Engineer: The target is a bacterial HTH arsR-type domain-containing protein: MKFEKVDEMAMFYKVIGDPTRVKILYTLLEKEHNVSEIADALEMTPSAISHQLSRLKQFRLVKSKRVGKEIYYSLDDDHVLQIFNLTLEHLEHQ

The starting antibody Fv is: VH: EVQLVESGGGLVQPGGSLRLSCAASGYTLRGYALHWVRQAPGKGLEWVARVLVRFGEPSYNQKFKGRFTLSVDNSKNTAYLQMNSLRAEDTAVYYCARRFMEWWGQGTLVTVSS VL: DIQMTQSPSSLSASVGDRVTITCRSSQSLKIDPDNYVLHWYQQKPGKAPKLLIYTTSNLQSGVPSRFSGSGSGTDFTLTISSLQPEDFATYFCSQTQDLPYTFGQGTKVEIK

Here is the predicted structure of the unmutated complex.
């Protein structure tokens, strides 16, 4: 059913449509970061950021990899990056 | 070693303007929040403003009615506090501080007097 | 705005004494692992404040273990278990739950 994609799209935008999650995605535009670095940038605790990253990962907006003892996050793919960049470009022309 | 060094304080007449600087070394401002806090002579501490440096997102204590503007120059690793329409009650030592105010500079004195 | 009220405003104590300073918020503070909420600072004359305790009870690196913090809701305490000569200073609490962030008026600890 094509309406399954409608609901998926609505949820995708709802997940992105949170100021904290937008800031997390913005932090990951230039490179991967661990939880502590993201937490420092937003002045939030690592626990709060970890919960947000789990939600973003569930919806395939970010992915993770282990580097030594640390877990690093990045945008899940180039489509996520392109969506974010197009949104920024649109808002900058206002 | 992490250091925050404030400068730009001095004597200014009421209605005047002054720009304070907070130069950071030992870390990169862009990775953290940066705060301005002031203390009038013999008085307590008063939070002025915060910026989430990576996002350029300032928040202000509304008490100052938009007279103060926080900005950052990432290329110089320096934050600024532009203070306009200064009043005698703005006389204070002004500190910059990192993150939830875990680390403080030495402060710079602003005196507003005729 | 959340107002922070400290008690007492000043106290006199001897080296070795147990000192307790209280901080009361005008609204309940939510102490949880997700937020940096309530902190304690030490300030000596002519110096910048120094963080002692963050988020109610966490000891900042390099701070002696004689300092401890506790509390919940609207009532919070800073305790110095055995006062040392270097502890004579003014102490402030602060809240960072809601903007504008606010500080207690301070508690001056003086030598008896």
């Amino acid at each position: 059913m094509k309406f399954e994609k409608v609901d998926e799209m609505a949820m995708f935008y709802k997940v992105i449509g949170d100021p904290t999650r937008v800031k997390i995605l913005y932090t990951l535009l230039e490179k991967e970061h661990n939880v502590s670095e993201i937490a420092d940038a937003l002045e939030m605790t690592p626990s709060a950021i970890s919960h947000q990253l789990s939600r973003l990962k569930q919806f395939r907006l970010v992915k993770s990899k282990r580097v030594g003892k640390e877990i690093y996050y990045s945008l899940d793919d180039d489509h996520v990056l392109q969506i974010f960049n197009l949104t920024l470009e649109h808002l900058e022309h206002q | 070693e992490v250091q925050l060094v404030e400068s730009g304080g001095g004597l200014v007449q009421p209605g005047g303007s002054l720009r304070l600087s907070c130069a950071a070394s030992g870390y990169t401002l862009r990775g953290y929040a940066l705060h301005w806090v002031r203390q009038a002579p013999g008085k307590g501490l008063e939070w002025v403003a915060r910026v989430l440096v990576r996002f350029g997102e300032p928040s202000y204590n509304q008490k100052f009615k938009g007279r103060f503007t926080l900005s950052v120059d990432n290329s110089k690793n320096t934050a600024y506090l532009q203070m306009n329409s200064l009043r005698a009650e703005d006389t204070a030592v002004y500190y910059c501080a990192r993150r939830f105010m875990e680390w403080w500079g030495q402060g710079t004195l602003v005196t507003v007097s005729s | 705005d959340i107002q922070m009220t400290q008690s007492p405003s000043s106290l006199s104590a001897s080296v070795g004494d147990r000192v307790t300073i209280t901080c009361r918020s005008s609204q309940s503070l939510k102490i949880d692992p997700d937020n940096y909420v309530l902190h304690w600072y030490q300030q000596k004359p002519g110096k910048a404040p120094k963080l002692l305790i963050y988020t109610t009870s966490n000891l900042q690196s390099g701070v002696p273990s004689r300092f401890s913090g506790s509390g919940s809701g609207t009532d919070f305490t800073l305790t110095i278990s055995s006062l040392q000569p270097e502890d004579f200073a003014t102490y402030f609490c602060s809240q960072t739950q809601d903007l504008p962030y606010t500080f207690g008026q301070g508690t001056k600890v003086e030598i008896k």

Where do they meet?

Analyst: Every structure and effect here is computed, not measured. Numbering is sequential along each chain, and antibody residues are marked heavy or light. The heavy chain covers a helical target surface including Lys23, Tyr26, Thr27 and Asp40 through Leu42, and reaches around the target's loop residue Glu43. Light CDR-L1 meets target Met44, Thr45 and Ala48. Each variant builds on the best design so far, the template.

Engineer: Heavy Tyr32 rests against target Asp40, while heavy Arg54 touches target Thr27 and pairs with Glu30. Does heavy Tyr32→Phe/Arg54→Trp give the target a stronger partner?

Analyst: No, a roughly equivalent one is predicted, so the template stays. The phenylalanine still meets target Asp40, and the tryptophan contacts target Tyr26, Thr27, His33 and Ala41. Broader packing may offset the lost salt bridge.

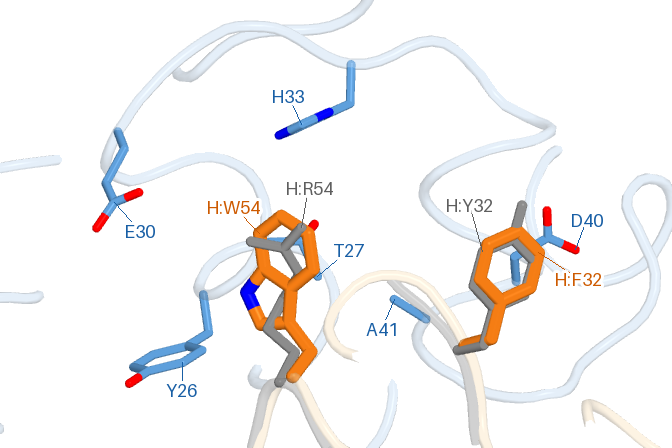
Heavy Tyr32→Phe/Arg54→Trp, with old side chains gray, new ones orange, and target residues including Tyr26, Glu30 and Asp40 blue. In every panel, a dashed line is a polar contact in that particular model; the discussion ignores those that don't recur across predictions.

Engineer: In CDR-L1, light Tyr36 lies against target Met44 and Thr45, and light Val37 has no stable contact. Is light Tyr36→Val/Val37→Met a stronger binder?

Analyst: Yes, it is predicted to be stronger and becomes the template. Neither new residue holds a contact, but heavy Phe100 now reaches target Met44. Removing the bulky tyrosine may let the target loop settle against CDR-H3.

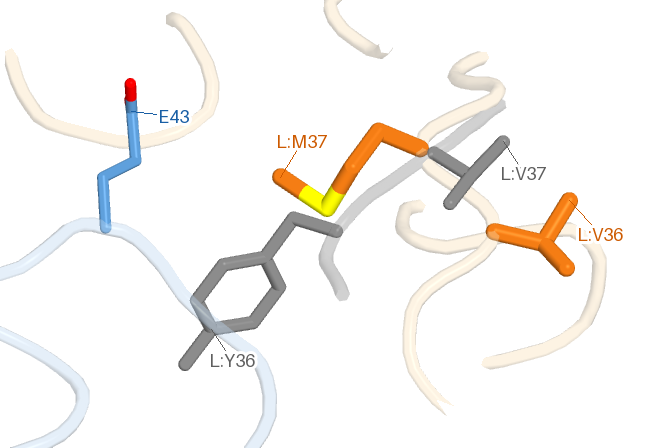
Light Tyr36→Val/Val37→Met near target Glu43, with the old binder overlaid on the new pose.

Engineer: Light Asn35 grazes target Thr45 and Ala48, and light Thr55, in CDR-L2, grazes that same threonine. How would you characterise light Asn35→Ile/Thr55→Tyr?

Analyst: Predicted binding is greatly impaired, and the template stays. No reliable arrangement emerges, so contacts cannot explain the loss.

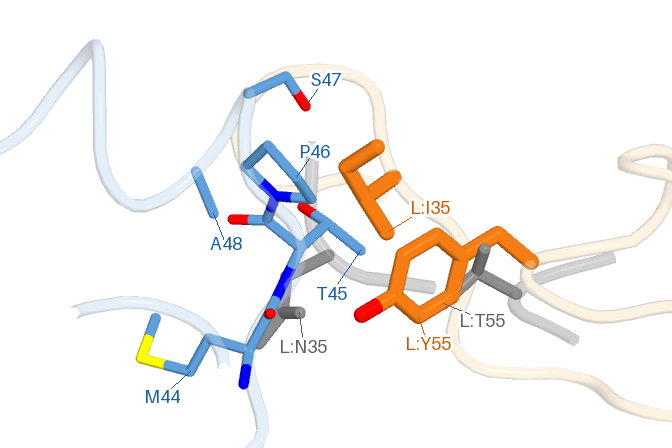
Light Asn35→Ile/Thr55→Tyr overlaid on the earlier pose, beside target Met44 through Ala48.

Engineer: Heavy Glu57, in CDR-H2, forms a salt bridge with target Lys23. Is heavy Glu57→Lys/light Asn35→Lys affinity-enhancing, affinity-reducing or neutral?

Analyst: Sharply affinity-reducing in the prediction, so it is dropped. Neither lysine finds a lasting partner. The charge reversal removes a salt bridge and may repel target Lys23, though the light edit could also contribute.

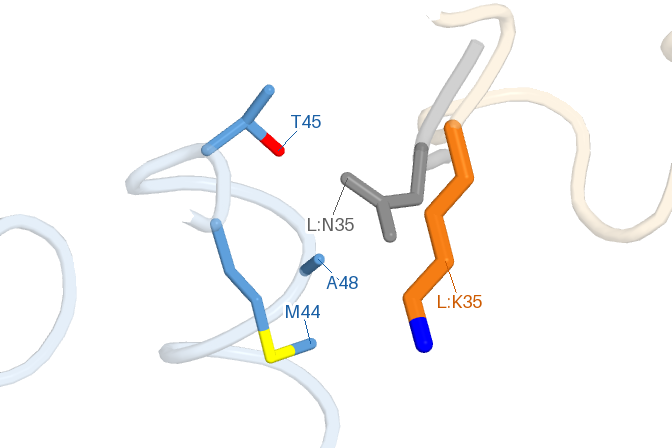
Light Asn35→Lys beside target Met44, Thr45 and Ala48.

Engineer: Heavy Gly31, in CDR-H1, shares a backbone hydrogen bond with target Ala41, and light Asp34 skims target Thr45 and Ser47. Is heavy Gly31→Arg/light Asp34→Pro worse at binding than the template?

Analyst: Yes, it is modelled as worse and set aside. The arginine pairs with target Asp40, but the backbone bond disappears, as does heavy Arg30's bridge to target Glu30. The proline makes no stable contact. Either edit may distort its loop.

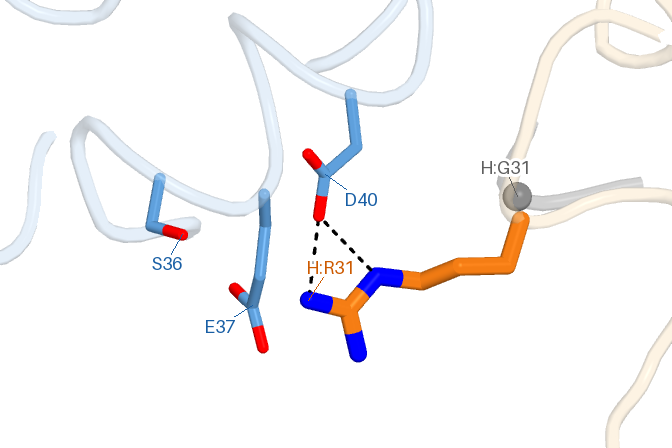
Heavy Gly31→Arg beside target Ser36, Glu37 and Asp40.

Engineer: Heavy Leu52 sits against target Leu42. Heavy Phe100 contacts target Glu43 and Met44, and its backbone hydrogen-bonds to that glutamate. Is binding better after heavy Leu52→Asp/Phe100→Tyr, or not?

Analyst: It is predicted to be far worse, and the template stays. The complex is too uncertain to read contacts from. A charge facing leucine could be costly, as could an added hydroxyl in a snug space.

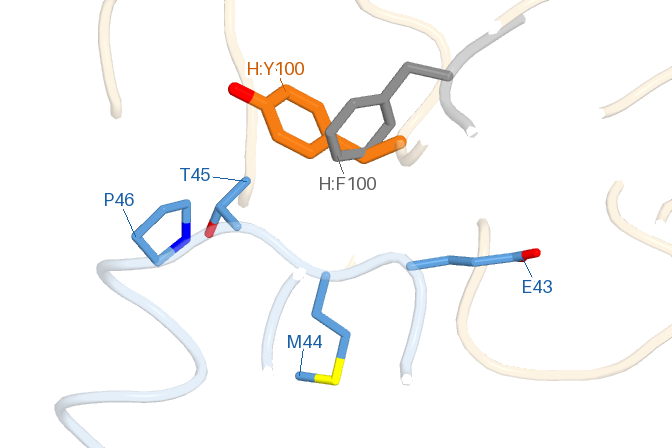
Heavy Phe100→Tyr beside target Glu43 through Pro46.

Engineer: Heavy Arg54 still meets target Thr27 and Glu30. Heavy Arg99, in CDR-H3, pairs with target Asp40 and touches Glu43. Does heavy Arg54→Met/Arg99→Val make a stronger partner?

Analyst: Yes, a stronger one by prediction, and it is the new template. The methionine lies across target Tyr26, Thr27 and Ala41, the valine touches target Glu43, and light Asn35 gains a hydrogen bond to target Ser47. The bridges to target Glu30 and Asp40 go. Exposed salt bridges compete with water, so nonpolar packing may be worth more here.

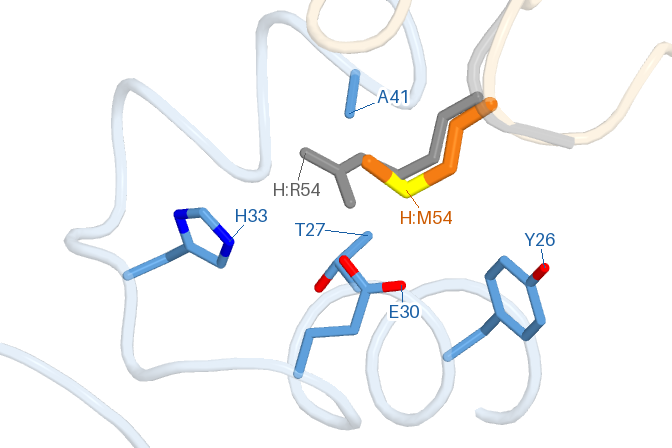
Heavy Arg54→Met among target Tyr26, Thr27, Glu30, His33 and Ala41.

Engineer: Light Tyr101, in CDR-L3, hydrogen-bonds to target Glu43, while heavy Tyr32 and Phe100 retain their contacts. Is heavy Tyr32→Met/heavy Phe100→Asn/light Tyr101→Arg a stronger binder?

Analyst: No, it is expected to be much weaker and is dropped. Both new heavy residues only brush the target. The light arginine pairs with target Glu43, and heavy Arg98 with target Asp40, but these bridges apparently cannot replace the aromatic contacts.

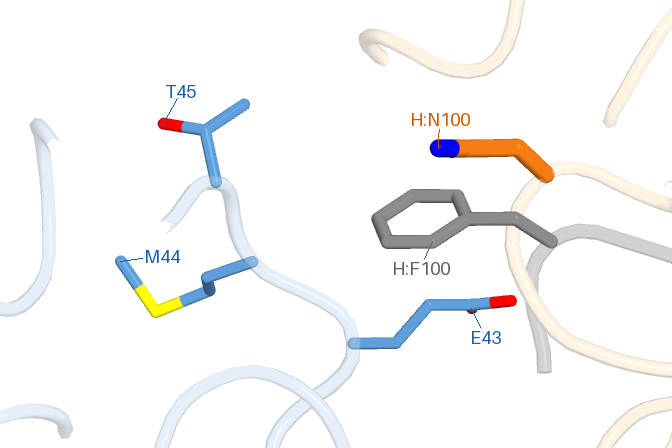
Heavy Phe100→Asn beside target Glu43, Met44 and Thr45.

Engineer: Heavy Phe100 holds target Glu43 and Met44, while light Asp32 just reaches target Ser47. How would you characterise heavy Phe100→Val/light Asp32→Asn?

Analyst: Computed binding is severely impaired, so the template stays. The valine keeps the backbone bond but loses the packing, and the asparagine grazes target Ala48. This suggests that the ring itself matters, although the edits are not separated.

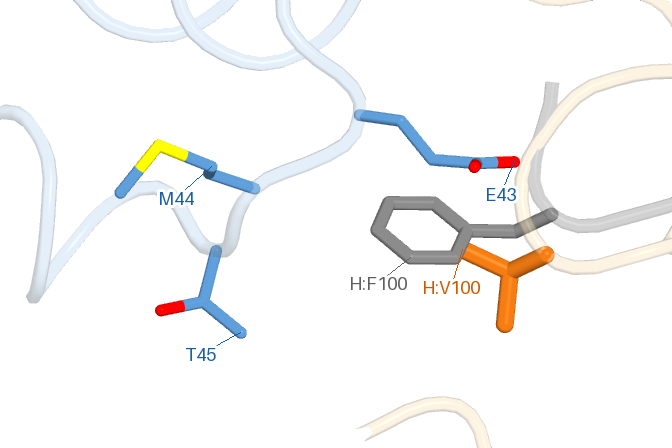
Heavy Phe100→Val beside target Glu43, Met44 and Thr45.

Engineer: Heavy Phe55, in CDR-H2, nestles among target Lys23, Tyr26 and Leu42, while heavy Val99 and Phe100 both touch target Glu43. How does heavy Phe55→Arg/Val99→Ser/Phe100→Tyr classify for affinity?

Analyst: As strongly affinity-reducing by prediction, and it is discarded. It has no dependable placement. Making three nonpolar contact residues more polar may undermine both heavy loops' packing.

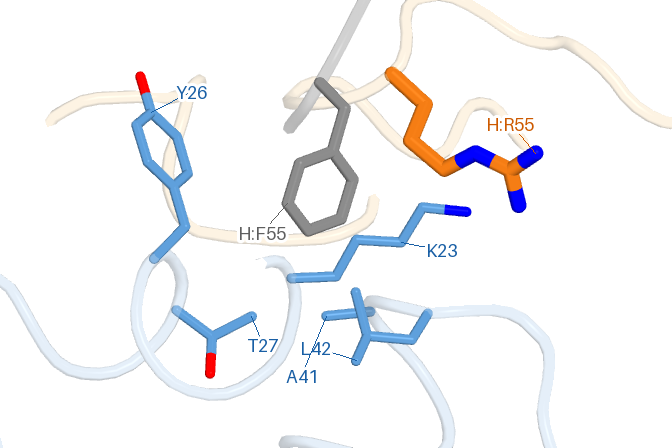
Heavy Phe55→Arg among target Lys23, Tyr26, Thr27, Ala41 and Leu42.

Engineer: Heavy His35, in CDR-H1, hydrogen-bonds to target Glu43, as does heavy Phe100's backbone. Is heavy His35→Lys/Phe100→His worse at binding?

Analyst: Yes, far worse as modelled, so the template stands. The lysine forms a salt bridge with target Glu43, but the new histidine merely skims target Met44, and light Asn35 loses its bond to target Ser47. Again, added charge seems a poor substitute for fit.

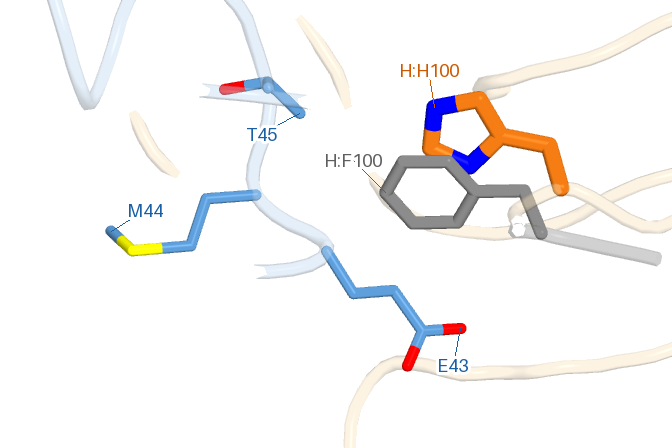
Heavy Phe100→His beside target Glu43, Met44 and Thr45.

Engineer: Heavy Arg30 brushes target Tyr26 and Glu30, and heavy Arg50, in CDR-H2, pairs with target Glu43. Is binding better after heavy Arg30→Phe/Arg50→Asn?

Analyst: No, predicted binding is much worse, and neither edit is kept. The phenylalanine finds no steady partner, and the asparagine scarcely reaches target Glu43. Heavy Glu57 also loses its bridge to target Lys23. Removing the glutamate's countercharge is a plausible cause.

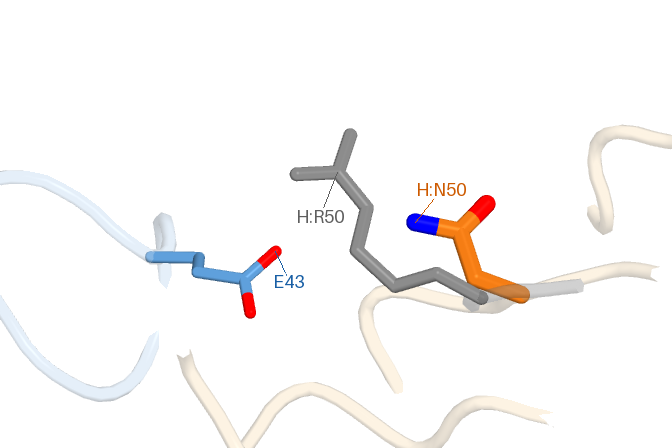
Heavy Arg50→Asn beside target Glu43.

Engineer: Heavy Met101, in CDR-H3, grazes target Glu43, while light Ile31 and Pro33, in CDR-L1, have no stable contact in this template. Does heavy Met101→Leu/light Ile31→Asp/light Pro33→Tyr give a stronger partner?

Analyst: Yes, a stronger one is predicted, and it becomes the template. The tyrosine lies against target Ser47, Ala48 and His51, the aspartate skims target Thr45, and the leucine holds no contact. Heavy Ala33 also gains a backbone bond with target Asp40. The wider footprint probably helps, though no edit can take sole credit.

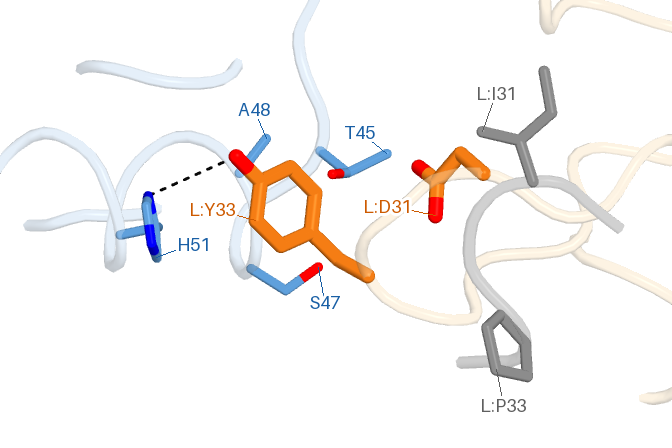
Light Ile31→Asp/Pro33→Tyr near target Thr45, Ser47, Ala48 and His51, with the old binder overlaid on the new pose.

Engineer: Light Gln97 and Asp98, in CDR-L3, make no lasting contact. Is light Gln97→Leu/Asp98→Glu a stronger binder?

Analyst: No, it is expected to bind about as well, so the template stays. Neither replacement engages the target, which probably explains the tolerance.

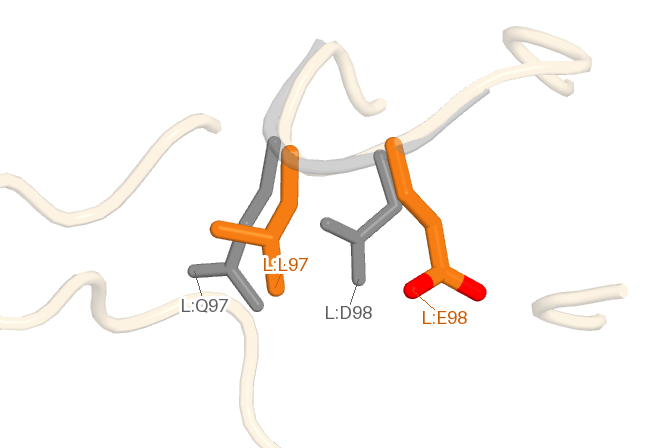
Light Gln97→Leu/Asp98→Glu, with no target residue near enough to draw.

Engineer: Heavy Phe100 and light Tyr101 both press against target Glu43 and hydrogen-bond to it. What is the binding outcome of heavy Phe100→Pro/light Tyr101→Glu?

Analyst: Greatly impaired binding is predicted, and the variant is dropped. The proline, lacking a backbone NH to donate, loses contact, and the new glutamate sits near target Glu43, where repulsion is likely.

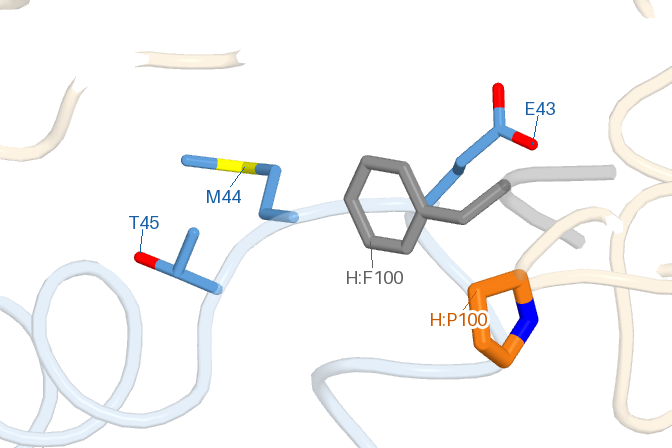
Heavy Phe100→Pro beside target Glu43, Met44 and Thr45.

Engineer: Heavy Val99 now touches target Asp40 and Glu43, and light Asn35 hydrogen-bonds to target Thr45 and Ser47. Is heavy Val99→Arg/light Asn35→Ile affinity-enhancing, affinity-reducing or neutral?

Analyst: Affinity-reducing as computed, so the template stays. The arginine restores the bridge to target Asp40, but heavy Ala33 loses its backbone bond there. The isoleucine touches target Thr45 without hydrogen bonding. The lost bonds may outweigh the bridge.

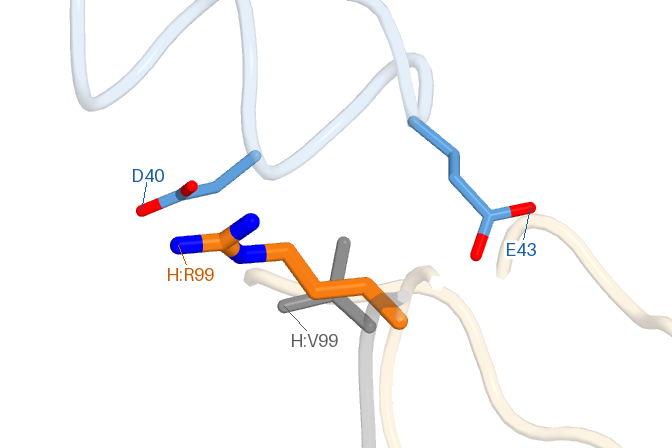
Heavy Val99→Arg beside target Asp40 and Glu43.

Engineer: Which design is best overall?

Analyst: The one carrying heavy Arg54→Met/Arg99→Val/Met101→Leu and light Ile31→Asp/Pro33→Tyr/Tyr36→Val/Val37→Met. Its interface is confidently modelled, and its predicted binding is far better than the start's: VH: EVQLVESGGGLVQPGGSLRLSCAASGYTLRGYALHWVRQAPGKGLEWVARVLVMFGEPSYNQKFKGRFTLSVDNSKNTAYLQMNSLRAEDTAVYYCARVFLEWWGQGTLVTVSS VL: DIQMTQSPSSLSASVGDRVTITCRSSQSLKDDYDNVMLHWYQQKPGKAPKLLIYTTSNLQSGVPSRFSGSGSGTDFTLTISSLQPEDFATYFCSQTQDLPYTFGQGTKVEIK

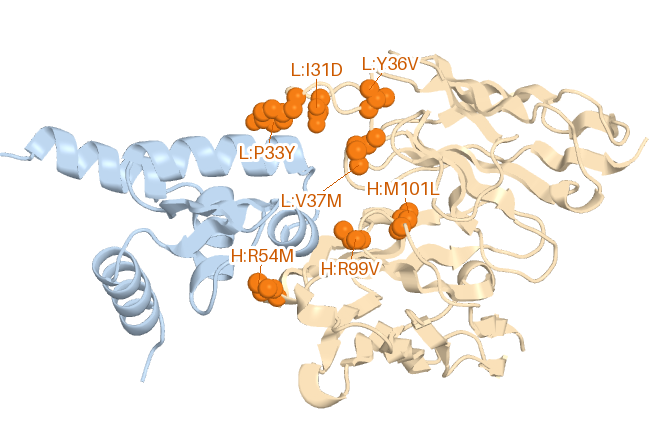
The final complex, with the target pale blue, the binder pale orange, and changed side chains as orange spheres.

Engineer: What does this target want from a binder?

Analyst: The predictions favor surrounding target Glu43 with a positive charge at heavy Arg50, hydrogen bonds from heavy His35 and light Tyr101, and the ring and backbone of heavy Phe100. Every variant replacing that phenylalanine fares far worse, though each carries other edits.

On the target's helical surface, they favor nonpolar heavy Leu52, Met54 and Phe55, with acidic heavy Glu57 facing target Lys23. Near target Asp40 and Ala41, they favor compact heavy Val99 and backbone bonds from small heavy Gly31 and Ala33. Along target Thr45 through His51, aromatic light Tyr33 and polar light Asn35 extend the interface.

They disfavor placing like charges opposite target Lys23 or Glu43, making the nonpolar contacts polar, and trading close packing or backbone bonds for extra salt bridges.